# Mutating a minibinder against a thiol:disulfide oxidoreductase

The surface this binder covers, on a thiol:disulfide oxidoreductase from Sphaerotilaceae, is mostly loops, with some strand and helix. It mixes methionine, proline and aromatic side chains with arginines and glutamates. The 64-residue minibinder meets it mainly through helices 1 and 3.

Target sequence: MSSSSFLAPVRPLPRRACLRRAAAGLAGVALAGLARPVRAAEPEPLQRRWPRGQPTPALDLPLLDGGRWSLAPARGRPVLLNFWASWCEPCRAEMPSLELLAERHAAAGLEVLAVNFRETDAAIRRFLGVMPVSLPILRDADGGAAKAFGVRMFPTTVAIGRDGRVAWSAVGEADWTGALTRPWIAALLAG

Starting binder: MSKEAKIFAYNTRLYLKKFGIKDAEEAYAFLKSGDKPGPEYFMDKLEDFFKSEEEIIEFFKEIL

All structures and binding effects described here are computed, not measured. Each round mutates the incumbent, the best design so far.

## Helices 1 and 3 across the target's loops

Round 1 changes lysine 3 to phenylalanine, tyrosine 41 to phenylalanine and lysine 45 to glutamate. Lys3 rests on the target's Leu46, Tyr41 on its Trp87, Met153 and Phe154, and Lys45 on its Met153, near the like-charged Arg152. In this binder, the trio sharply reduces predicted binding and is dropped. The binder docks differently: Glu45 forms a salt bridge with the target's Arg152, but Phe41 leaves its Trp87 and Met153. The new charge pair apparently cannot offset the rearrangement.

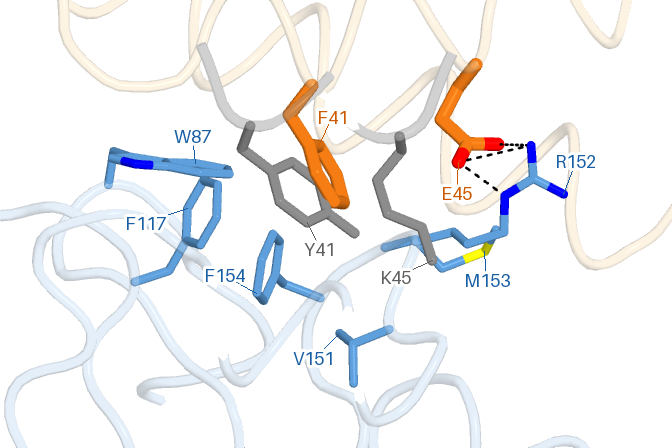
Tyrosine 41 to phenylalanine and lysine 45 to glutamate near the target's Trp87, Arg152 and Met153, with old side chains gray, new ones orange and target residues blue. Only one of the repeated predictions is pictured each time, with dashes for its possible hydrogen bonds; the text counts only contacts that most of the models share.

Round 2 changes lysine 6 to tyrosine, isoleucine 7 to serine and arginine 13 to glutamine. Lys6 and Arg13 only graze the target, while Ile7 nestles against its Pro43, Met153, Val171 and Gly172. Modelling suggests far poorer binding, so the incumbent stays. No reliable pose emerges. Small, polar serine in a greasy site is a plausible but unisolated cause.

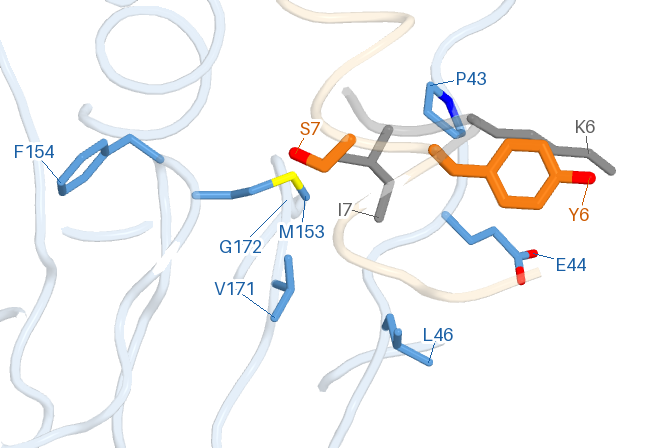
Isoleucine 7 to serine and lysine 6 to tyrosine, overlaid on the incumbent's pose near the target's Pro43, Met153 and Val171.

Round 3 changes lysine 18, near the target's positive Arg92, to arginine. For this variant, predicted binding persists about unchanged, and the lysine stays. The pose shifts, but the like-charge pairing remains, which may explain the tie.

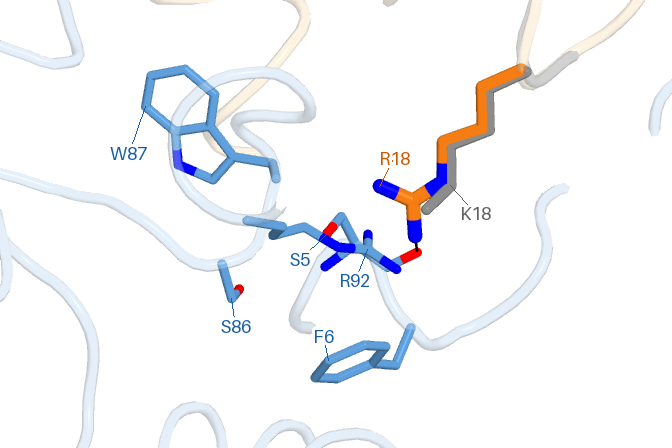
Lysine 18 to arginine near the target's Trp87 and Arg92.

Round 4 changes isoleucine 7 to arginine and phenylalanine 8 to leucine. Both original residues lean on the target's Met153. The variant's predicted affinity decreases steeply, and it is discarded. It has no dependable pose; a charge in a nonpolar site or the lost aromatic ring could be responsible.

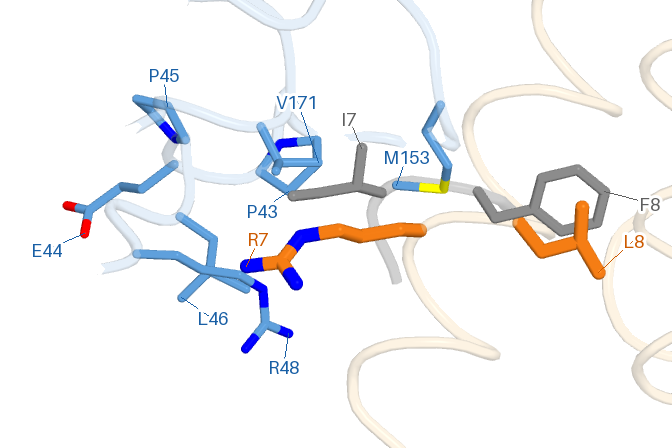
Isoleucine 7 to arginine and phenylalanine 8 to leucine, overlaid on the incumbent's pose near the target's Met153 and Val171.

Round 5 changes leucine 14 to tyrosine and proline 37 to lysine. Leu14 lies against the target's Glu89 and Pro90, and Pro37 against its Trp87. Where these mutations are made, computed affinity falls a long way, and neither is kept. The binder cannot be placed with confidence. Tyrosine may crowd its site, or lysine may loosen the binder's loop.

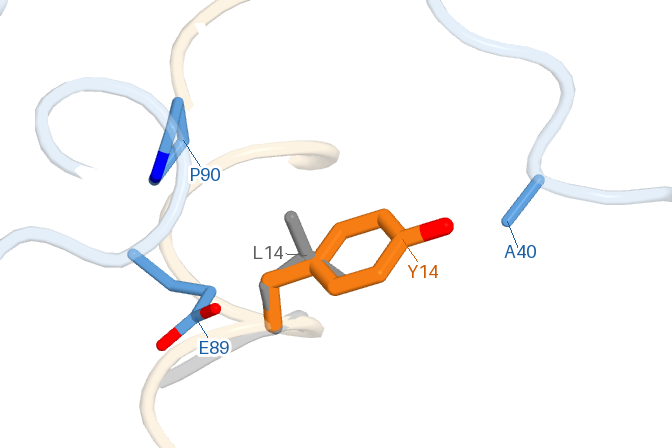
Leucine 14 to tyrosine, overlaid on the incumbent's pose near the target's Glu89 and Pro90.

## Helix 1 along Pro43, Met153 and Val171 of the target

Round 6 changes only isoleucine 7, in its nonpolar site, to valine. In terms of predicted binding, this makes the binder far inferior to the incumbent, which stays. The pose shifts, and Val7 keeps the target's Pro43 and Met153 but misses its Val171 and Gly172. One carbon shorter, it probably underfills the space.

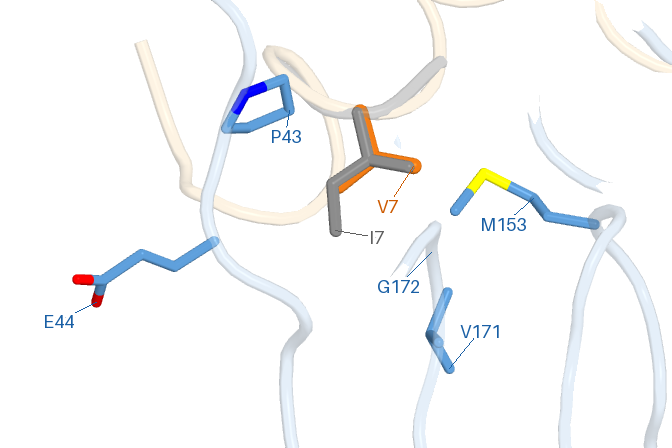
Isoleucine 7 to valine near the target's Pro43, Met153, Val171 and Gly172.

Round 7 changes the same isoleucine 7 to phenylalanine. In this binder, the mutation greatly reduces predicted binding and is rejected. No trustworthy pose results. Since smaller and larger hydrophobic residues both fare badly, the site seems to select for shape.

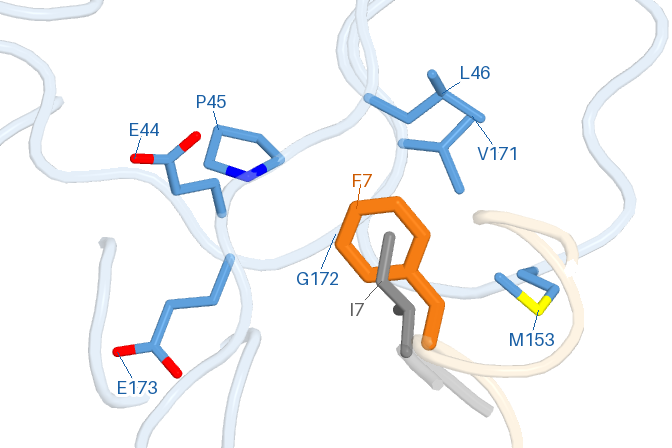
Isoleucine 7 to phenylalanine, overlaid on the incumbent's pose near the target's Leu46, Met153 and Val171.

Round 8 changes glutamate 4 to leucine and tyrosine 15 to leucine. Glu4 forms a salt bridge with the target's Arg48 and touches its Met153, while Tyr15 brushes its Trp87. Modelling suggests poorer binding, so both are dropped. Leu4 meets the target's Leu46, Met153 and Val171, but the shifted pose pulls Ile7 and Tyr41 off Met153. That displacement and the missing salt bridge may outweigh the new packing.

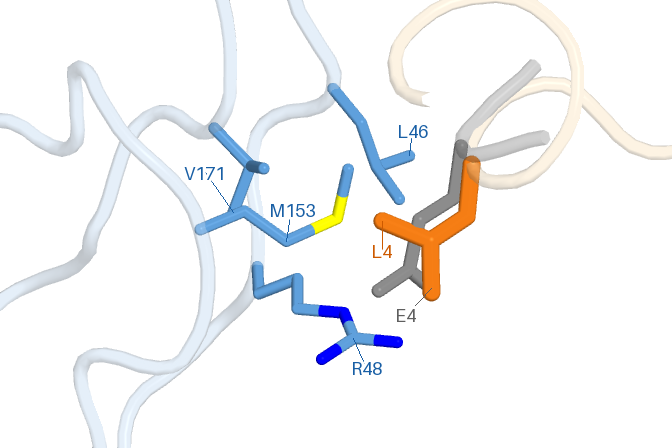
Glutamate 4 to leucine near the target's Leu46, Arg48, Met153 and Val171.

Round 9 changes tyrosine 10 to asparagine and phenylalanine 42 to tyrosine. Tyr10 covers the target's Glu42 and Pro43, and Phe42 touches its Trp87. For this variant, predicted binding deteriorates, and the incumbent stands. Tyr42 retains the tryptophan contact, but Asn10 no longer reaches the target's Glu42, making it the likelier cause.

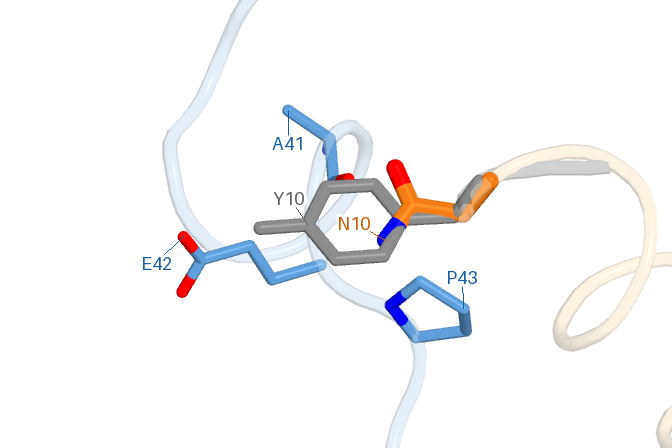
Tyrosine 10 to asparagine near the target's Glu42 and Pro43.

Round 10 changes that same tyrosine 10 to alanine, alone. The variant's predicted affinity decreases greatly, so the tyrosine stays. Ala10 reaches only the target's Pro43, while Ile7 loses the target's Val171 and Leu14 its Pro90. The broad ring probably helps seat the whole helix.

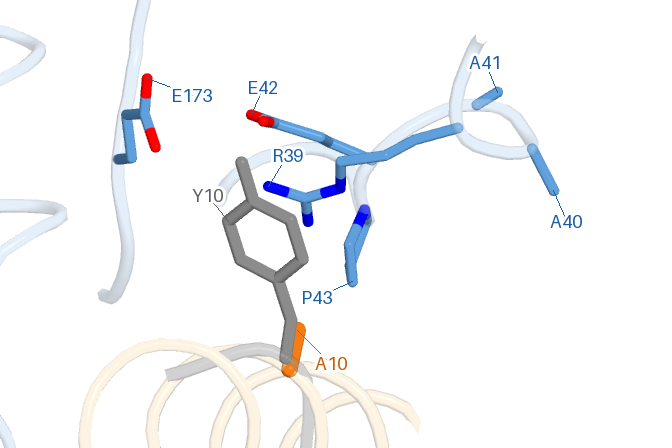
Tyrosine 10 to alanine near the target's Glu42 and Pro43.

## The charged rim and the binder's outer surface

Round 11 changes lysine 45, beside the target's Met153 and Arg152, to arginine. Where this mutation is made, predicted affinity climbs, and the variant becomes the incumbent. Arg45 gives up the methionine contact and still faces a like charge, so the contacts offer no clear explanation. Arginines can stack on each other, which might help.

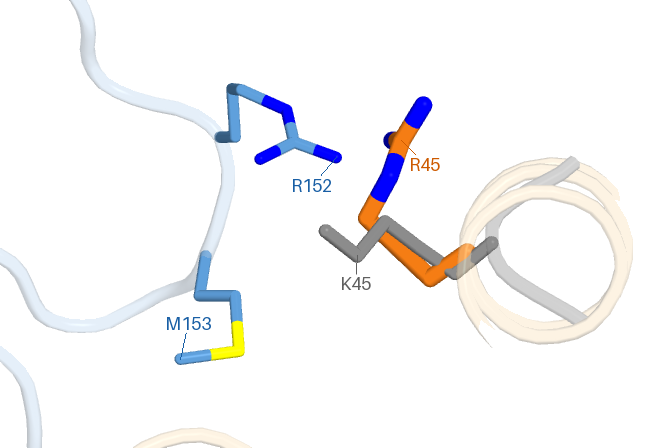
Lysine 45 to arginine near the target's Arg152 and Met153.

Round 12 changes alanine 5 to leucine and lysine 18 to arginine. Ala5 has no steady target contact, and Lys18 sits near the target's Arg92. In terms of predicted binding, the pair makes the binder superior to the incumbent, and both are carried forward. Leu5 stays off the target, while Arg18 forms a salt bridge with its Glu89. That may contribute, but Arg18 alone made no difference in round 3, so neither mutation can claim the gain.

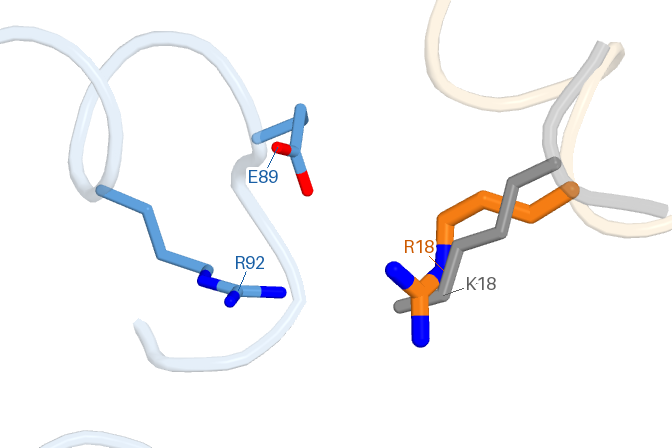
Lysine 18 to arginine near the target's Glu89 and Arg92.

Round 13 changes phenylalanine 19 to tyrosine and lysine 61 to glutamate, neither in lasting contact with the target. In this binder, they do not appreciably alter predicted binding and are not kept. Both new residues stay off the interface, and a hydrogen bond from Arg45 to the backbone of the target's Arg152 brings no evident benefit.

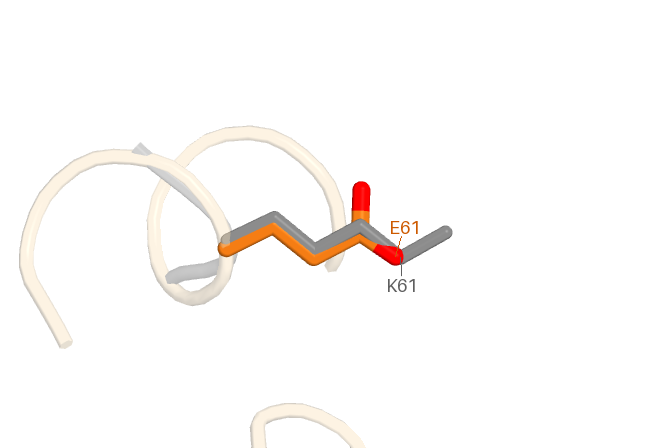
Lysine 61 to glutamate, with no target residue close enough to draw.

Round 14 changes tyrosine 41 to asparagine and phenylalanine 42 to methionine. Both rings touch the target's Trp87; Tyr41 also contacts its Met153 and Phe154, hydrogen-bonding to the latter's backbone. Modelling suggests poorer binding, and the incumbent remains. Met42 still meets the tryptophan, but Asn41 keeps only the packing against Phe154. The lost aromatic coverage and hydrogen bond are likely costs.

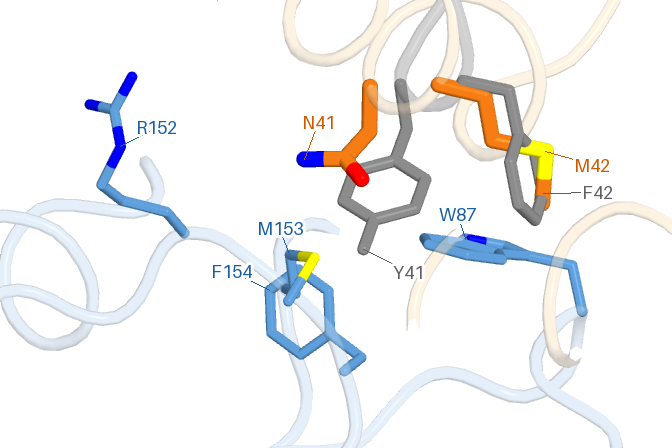
Tyrosine 41 to asparagine and phenylalanine 42 to methionine near the target's Trp87, Met153 and Phe154.

Round 15 changes leucine 14 to valine and aspartate 48 to glutamate. Leu14 touches the target's Glu89 and Pro90, and Asp48 forms a salt bridge with its Arg152. For this variant, predicted binding persists about unchanged, so neither is adopted. Val14 loses the proline contact, while Glu48 preserves the bridge. Both sites seem to tolerate conservative changes.

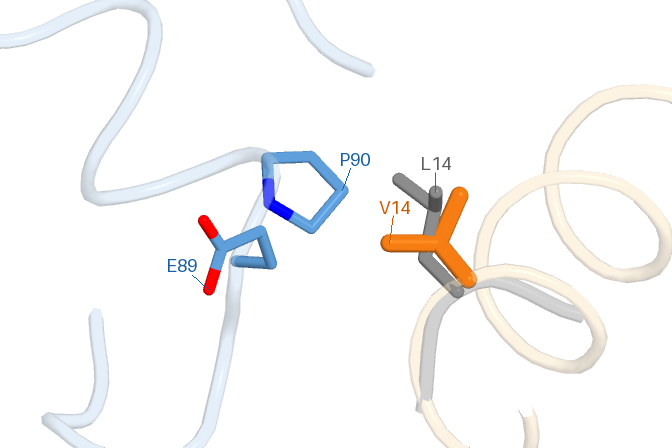
Leucine 14 to valine near the target's Glu89 and Pro90.

Round 16 changes lysine 3 to proline, alanine 29 to glutamate and phenylalanine 60 to leucine. Only Lys3 steadily touches the target, at Leu46. The variant's predicted affinity is roughly maintained, and the incumbent stays. Pro3 keeps that contact, and proline is often tolerated in a helix's first turn.

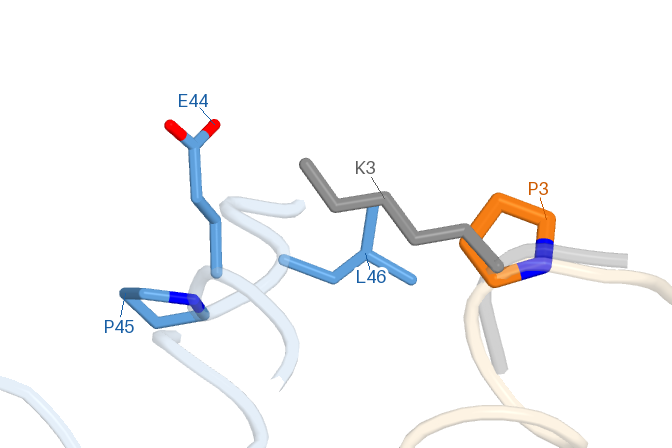
Lysine 3 to proline near the target's Pro45 and Leu46.

Round 17 changes alanine 9 to glycine, phenylalanine 19 to tyrosine and proline 39 to serine, none in steady contact with the target. Where these mutations are made, predicted affinity climbs, and all three are kept. The new residues also stay off the target, while Ile7 loses the target's Val171 and Gly172, and Arg18 its salt bridge. The contacts do not explain the gain; a subtle change in the binder's fold is possible.

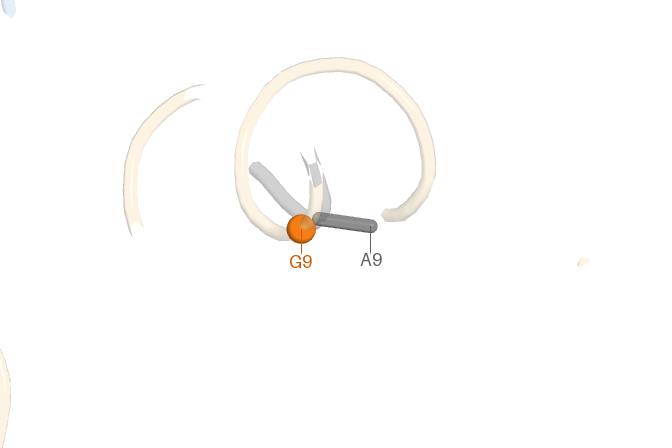
Alanine 9 to glycine, with no target residue close enough to draw.

## The whole interface

The round 17 design is the overall best, with a confidently modelled interface and far better predicted binding than the start. It carries Leu5, Gly9, Arg18, Tyr19, Ser39 and Arg45.

Final binder: MSKELKIFGYNTRLYLKRYGIKDAEEAYAFLKSGDKPGSEYFMDRLEDFFKSEEEIIEFFKEIL

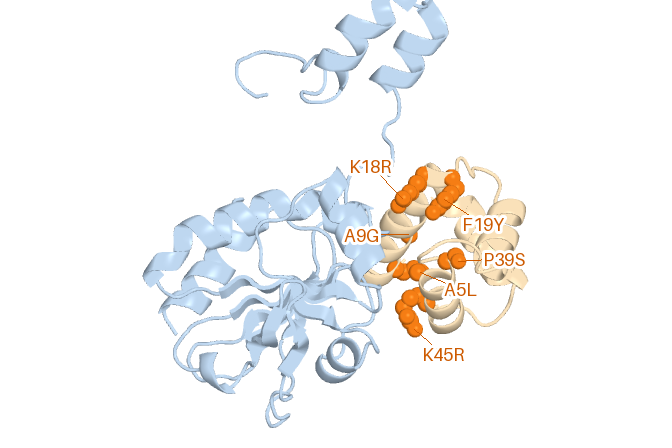
The final complex, with the target pale blue, the binder pale orange and side chains that differ from the start as orange spheres.

On helix 1, the predictions favor isoleucine at position 7, against the target's Pro43 and Met153, and tyrosine at 10, over its Glu42 and Pro43. They also support glutamate at 4, paired with the target's Arg48, and an aliphatic residue at 14, though both were tested only in combinations. The binder's Phe8 rests on the target's Met153, and its never-mutated Asn11 hydrogen-bonds to the backbone of the target's Phe154.

The favored design covers the target's Trp87 with Pro37, Tyr41 and Phe42, and meets its Arg152 with arginine at 45 and an acidic residue at 48. The predictions argue against resizing Ile7, shrinking Tyr10, or sacrificing the packing around Tyr41 for a new charge pair.